# Side-chain replacements in a minibinder against a YlxR domain-containing protein

A threonine on a target helix lay at the heart of the site, ringed by hydrophobic side chains from the starting binder. The target was a YlxR domain-containing protein from Actinomycetes, possibly a single domain of it, and the binder was a 72-residue minibinder. All structures and binding effects described here were computed, and none was measured.

Target sequence: MSKPVRTCVGCRRKAEKSELVRLVWQQSVVVDPAQREPGRGAYLHPGPDCVALAVKRRALGRALRVTGVDPEVLTRRWAESGAGQLA

Starting binder: PTKEEIKEDLKEVKKSKNKKEIRKLLRKLKKKYDKDDFIVVFIHVLHGLKEAGMHGHAKALREVFTSVMKEQ

Predicted complex (target, then binder):
Amino acid sequence: MSKPVRTCVGCRRKAEKSELVRLVWQQSVVVDPAQREPGRGAYLHPGPDCVALAVKRRALGRALRVTGVDPEVLTRRWAESGAGQLA
Amino acid sequence: PTKEEIKEDLKEVKKSKNKKEIRKLLRKLKKKYDKDDFIVVFIHVLHGLKEAGMHGHAKALREVFTSVMKEQ
Repeated sequence: MSKPVRTCVGCRRKAEKSELVRLVWQQSVVVDPAQREPGRGAYLHPGPDCVALAVKRRALGRALRVTGVDPEVLTRRWAESGAGQLA
Repeated sequence: PTKEEIKEDLKEVKKSKNKKEIRKLLRKLKKKYDKDDFIVVFIHVLHGLKEAGMHGHAKALREVFTSVMKEQ
């Protein structure tokens, strides 16, 4: 099977799904490092650059089709998950 | 915020000697930047501290961020 590709919502570049951090909406934004949580996902490169772009551009709400993404909650969960350290 | 501004803010946080100094700096940064820019600076400064191996500073910065964001 070909390798699945997704678009990073921060920088808008395509990458293999395995290279990206998945986020899902479960009453709030949740980081899904195993990429196994059900539902629509949004994807970001690890490290600080792409999540920072997503905050500025409000990209996660659009990608997850929700209106309630709190950038403080996103940032705290991103920091706790270690996704910024994988780059 | 520019790469130069982030670099300078990171340098100031690295100089901090305790959590109280980090809190004072983060309050200053919150006033200096609008909300979105403040969050962007936090993300980059946290990353820079971890890259430098300053895990105690990084832990303190995360804790202070939560409390400072609850302030009005």

That threonine was Thr75. The binder's third helix lay across it and the neighbouring nonpolar surface, while the fourth helix met target Glu72, Thr75 and Ala79. A script chose each replacement and applied it to the running best, initially the starting binder.

## 1. Phe65Lys

Binding-wise, the Phe65Lys variant was predicted to be severely impaired. Phe65, on the binder's fourth helix, had rested against target Glu72 and Thr75. With lysine there, no reliable bound arrangement emerged. Any attraction to Glu72 was apparently a poor substitute for the ring's broad packing surface, and the candidate was dropped.

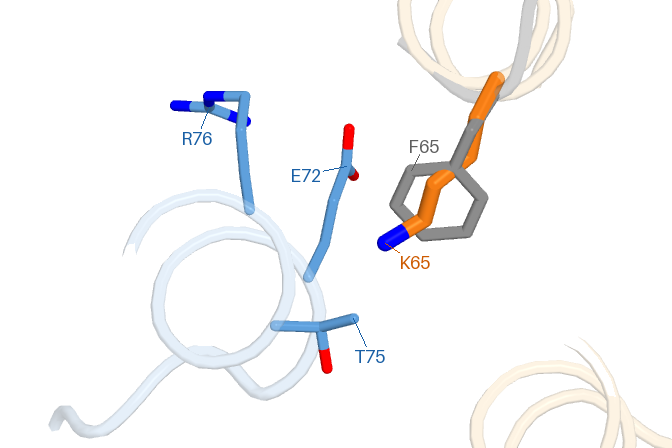
Phe65Lys laid onto the earlier design's pose, with the old side chain in gray, the new one in orange, and target Glu72, Thr75 and Arg76 in blue. Each close-up shows one of several predicted models, with close polar atoms joined by dashes; the description keeps to bonds found in a majority of the models.

## 2. Val40Ala

Val40Ala on the target: a large predicted impairment. From the third helix, valine had contacted target Ala52 and Lys56, whereas the alanine candidate could not be placed with confidence. Removing valine's branches probably left that patch underfilled. Valine stayed.

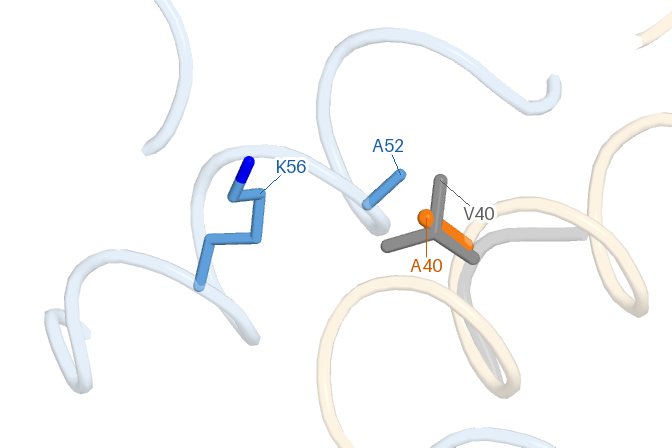
Val40Ala beside target Ala52 and Lys56.

## 3. Asp37Leu

Under Asp37Leu, the interface was expected to become much weaker. Asp37, early in the binder's third helix, had formed a salt bridge with target Lys56. Leucine has no charge to offer that partner, which may explain why the model found no convincing complex. Aspartate was kept.

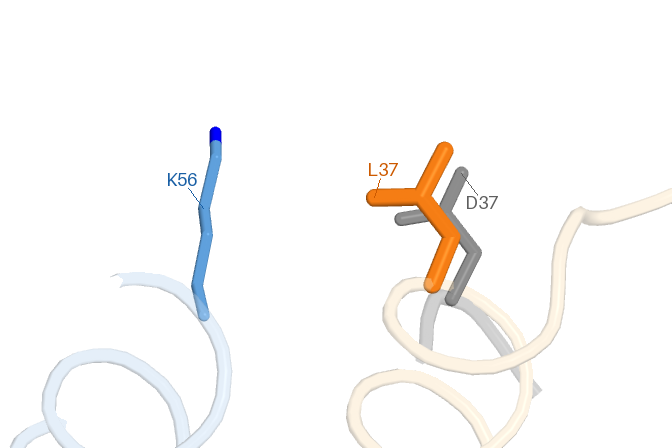
Asp37Leu with target Lys56.

## 4. Phe65Ala

In predicted binding, the Phe65Ala variant was badly impaired. The ring that had covered target Glu72 and Thr75 was gone, and the binder's placement became uncertain. Since a small neutral residue fared poorly too, the earlier lysine result probably reflected more than an unwelcome charge. The starting binder remained the running best.

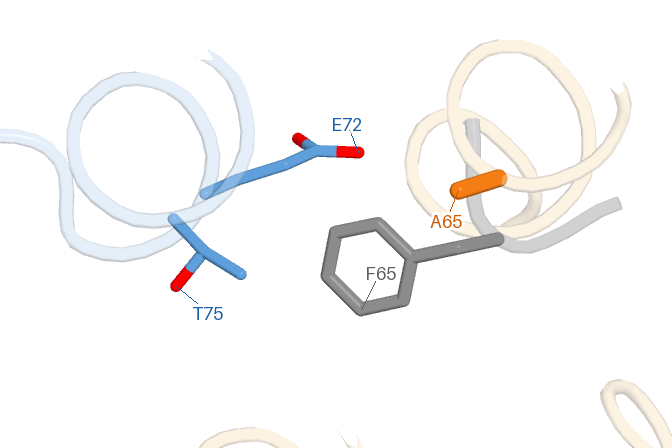
Phe65Ala next to target Glu72 and Thr75.

## 5. Thr66Asn

Thr66Asn on the target: a probable wash, by computation. Threonine on the fourth helix had only grazed target Arg76. Asparagine settled against it, while binder Phe65 lost contact with target Glu72. The gain and loss may have cancelled, and the replacement was not carried forward.

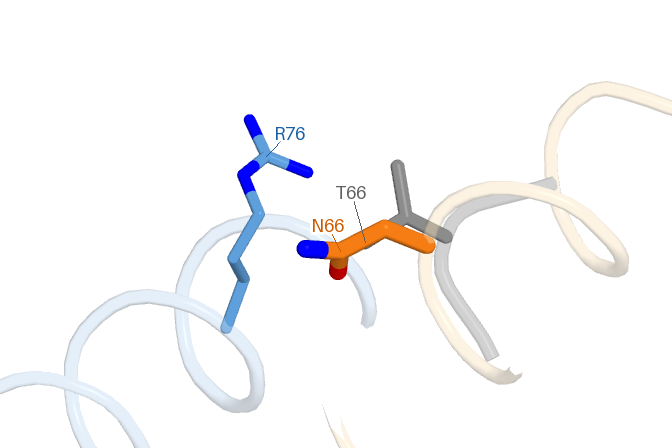
Thr66Asn near target Arg76.

## 6. Ile39Met

Under Ile39Met, the modelled interface became stronger. Isoleucine on the third helix had lain against target Val55, Pro71 and Thr75. Methionine kept those partners and also reached Glu72. Elsewhere, binder Lys35 gained a salt bridge to target Glu72, binder Phe42 met target Ala79, and binder His47 hydrogen-bonded to target Gln85.

The longer, unbranched side chain may have let the whole helix seat more comfortably. This candidate became the running best.

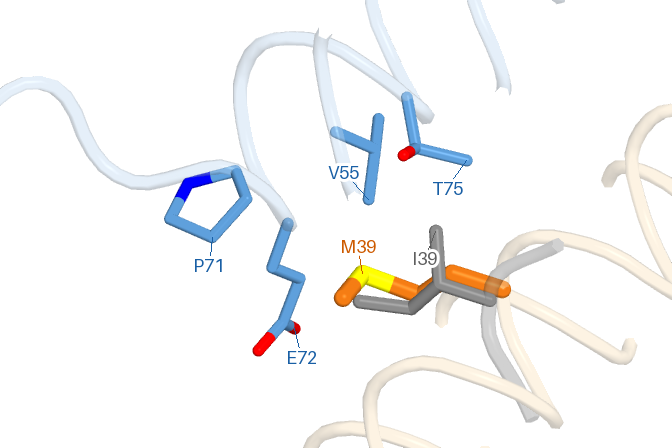
Ile39Met among target Val55, Pro71, Glu72 and Thr75.

## 7. Phe42Ala

Binding-wise, the Phe42Ala variant was computed to be heavily impaired. This third-helix ring had spanned target Thr75 and Ala79, but alanine made no lasting contact. The links from binder Lys35 and Met39 to target Glu72 disappeared, as did the hydrogen bond from binder His47 to target Gln85.

New contacts, including a salt bridge from binder Lys3 to target Asp49, apparently could not make up for the missing bulk. The candidate was set aside.

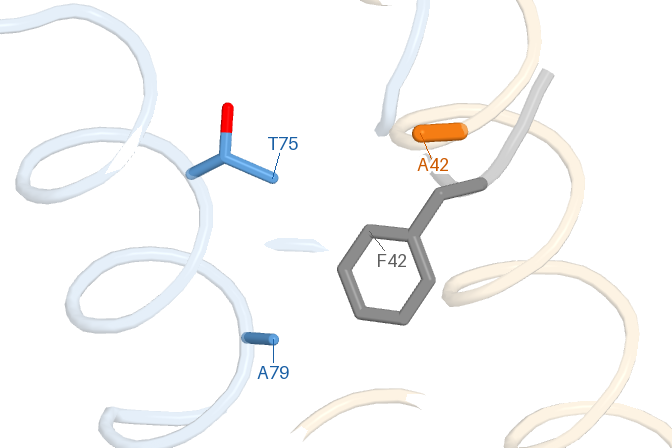
Phe42Ala facing target Thr75 and Ala79.

## 8. Arg62Leu

Arg62Leu on the target: a predicted impairment. Arginine on the fourth helix had leaned on target Ala79, and leucine touched both Ala79 and Arg76. However, binder Lys35, Met39 and Phe42 lost their respective contacts with target Glu72, Thr75 and Ala79. The local gain seemed to come at the expense of the third helix's fit, and arginine stayed.

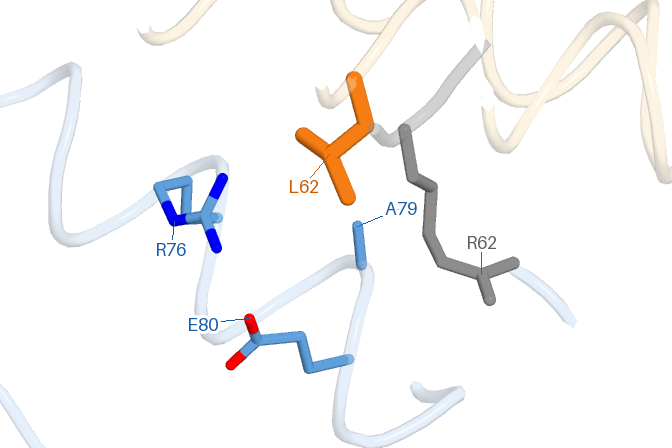
Arg62Leu with target Arg76, Ala79 and Glu80.

## 9. Leu46Gln

Under Leu46Gln, the interface was expected to become neither stronger nor weaker. Glutamine took over leucine's contact from the third helix to target Ala79, and binder Lys50 gained a hydrogen bond to that alanine's backbone. The position appeared not to need a hydrophobic side chain. The running best did not change.

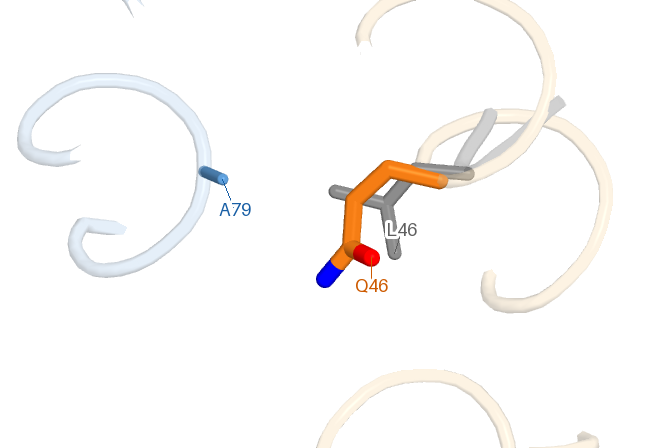
Leu46Gln beside target Ala79.

## 10. Glu51Lys

In modelled binding, the Glu51Lys variant was essentially unchanged. The third-helix glutamate had only brushed target Gln85, and lysine found no consistent partner. Binder His47 also lost its hydrogen bond to Gln85. Tolerance of a charge reversal suggested a peripheral position, and glutamate was retained.

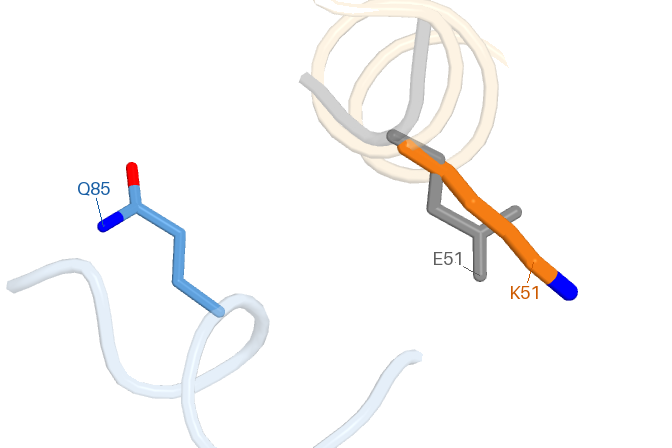
Glu51Lys near target Gln85.

## 11. Phe65Gln

Phe65Gln on the target: a severe impairment, as computed. In the running best, the ring sat on target Thr75, whereas glutamine lay against Glu72. Binder Lys35 and Met39 lost their hold on target Glu72, and binder Phe42 left target Ala79. Together with the lysine and alanine results, this pointed to a need for a large nonpolar surface here. Phenylalanine stayed.

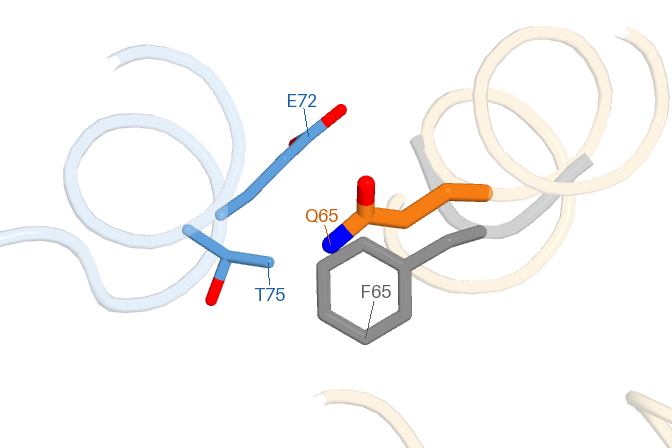
Phe65Gln with target Glu72 and Thr75, the old binder laid onto the new pose.

## 12. Leu46Asp

Under Leu46Asp, the interface was predicted to become stronger. Leucine had pressed against target Ala79, which aspartate only skimmed. Binder Lys50 gained a hydrogen bond to the Ala79 backbone, while binder His47 lost its bond to the backbone of target Gly84.

Glutamine had produced the same Lys50 bond without a benefit, so the contacts alone did not explain the result. Aspartate's negative charge may have helped orient Lys50, a helical turn away. The new running best carried Ile39Met+Leu46Asp.

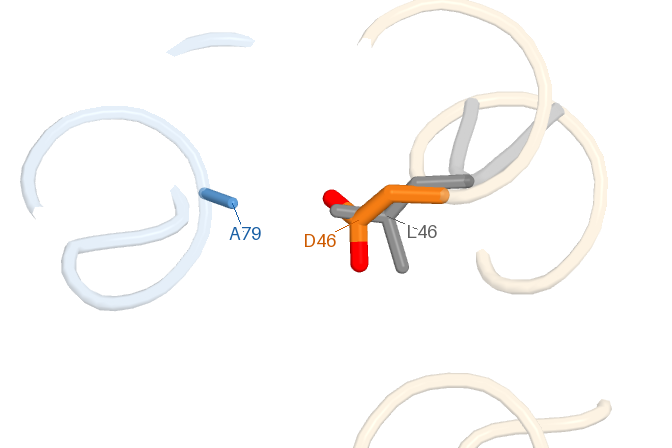
Leu46Asp beside target Ala79.

## 13. Arg62Lys

Binding-wise, the Arg62Lys variant was predicted to be impaired. Arginine now contacted target Ala79 and Glu80, and lysine kept only Glu80. Neither lysine's charge nor leucine's hydrophobicity had sufficed, suggesting that arginine's reach and flat guanidinium group mattered. The candidate was dropped.

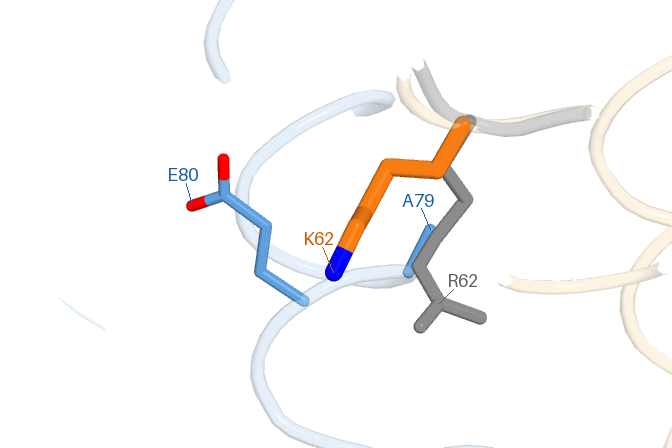
Arg62Lys next to target Ala79 and Glu80.

## 14. Met69Asn

Met69Asn on the target: a probable impairment in the model. Both side chains reached from the fourth helix to target Glu72, so the contacts gave no clear reason. Methionine may have covered the nonpolar part of that glutamate better than a short amide could. It was retained.

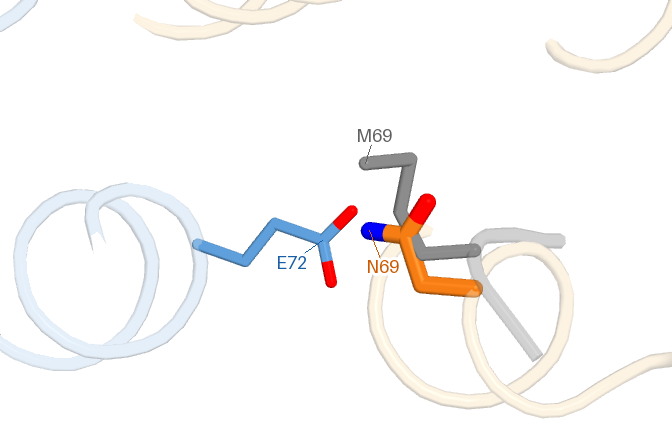
Met69Asn with target Glu72.

## 15. Phe42Ala

Under Phe42Ala, this time on the Ile39Met+Leu46Asp background, the computed interface became weaker. Alanine again failed to maintain the ring's contacts with target Thr75 and Ala79. The penalty was milder than before, perhaps because the other contacts held. The running best stood.

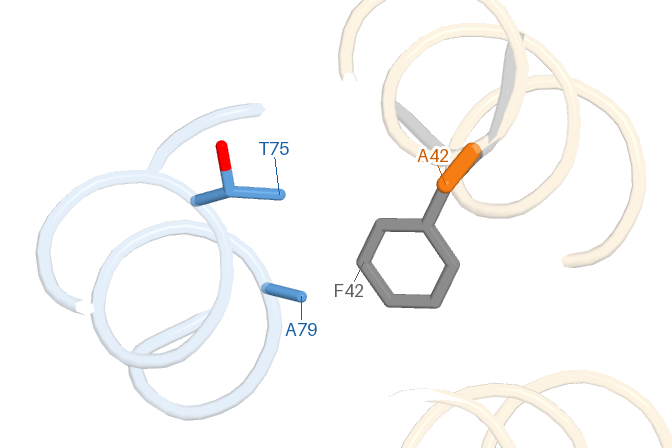
Phe42Ala alongside target Thr75 and Ala79.

## 16. Lys50Leu

In predicted binding, the Lys50Leu variant was severely impaired. The third-helix lysine had hydrogen-bonded to the backbone of target Ala79 and lain along Gln85. Leucine's side chain is shorter and cannot donate that bond, a plausible reason why no dependable complex was found. Lysine stayed.

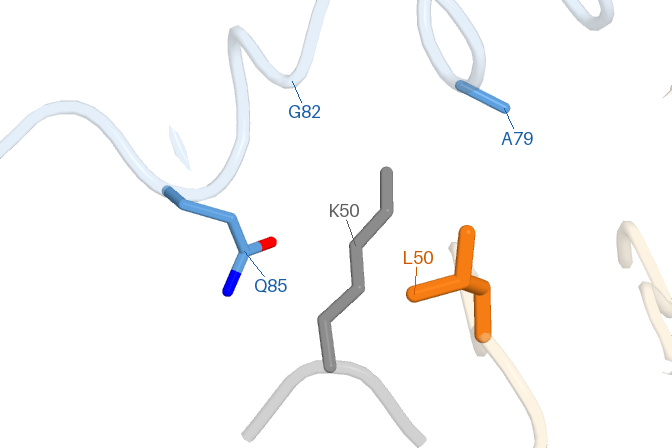
Lys50Leu laid onto the earlier design's pose, with target Ala79, Gly82 and Gln85.

## The overall best design

The best design was Ile39Met+Leu46Asp. It was predicted to bind far better than the starting binder, and its interface was modelled with confidence.

Final binder: PTKEEIKEDLKEVKKSKNKKEIRKLLRKLKKKYDKDDFMVVFIHVDHGLKEAGMHGHAKALREVFTSVMKEQ

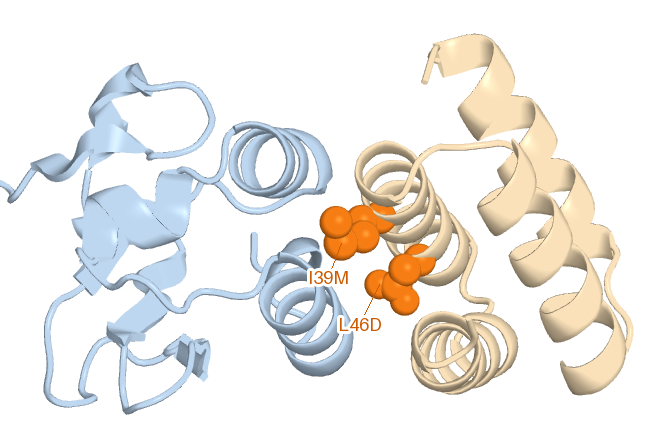
The whole final complex, with the target in pale blue, the binder in pale orange, and the Ile39Met+Leu46Asp side chains as orange spheres.

## What this target wants from a binder

The predictions favored a well-filled hydrophobic centre, with the aromatic rings of binder Phe42 and Phe65 against target Thr75. Flexible Met39 suited the target patch of Val55, Pro71 and Glu72, while binder Val40 covered target Ala52 and Lys56, and binder Met69 rested on target Glu72. Binder Ile43 also lay in this centre, though it was never varied.

Around it, they favored specific charged side chains on the binder: Asp37 opposite target Lys56, Lys50 reaching the backbone of target Ala79, and Arg62 across target Ala79 and Glu80. Salt bridges from binder Lys35 and Asp36 to target Glu72 and Arg58, respectively, were present but untested. At binder position 46, aspartate was preferred to leucine or glutamine despite touching the target less. Positions 51 and 66 tolerated the replacements tried.

The predictions argued against trimming the central side chains to alanine, making positions 65 or 69 polar, exchanging Asp37 or Lys50 for leucine, and treating lysine or leucine as a stand-in for Arg62.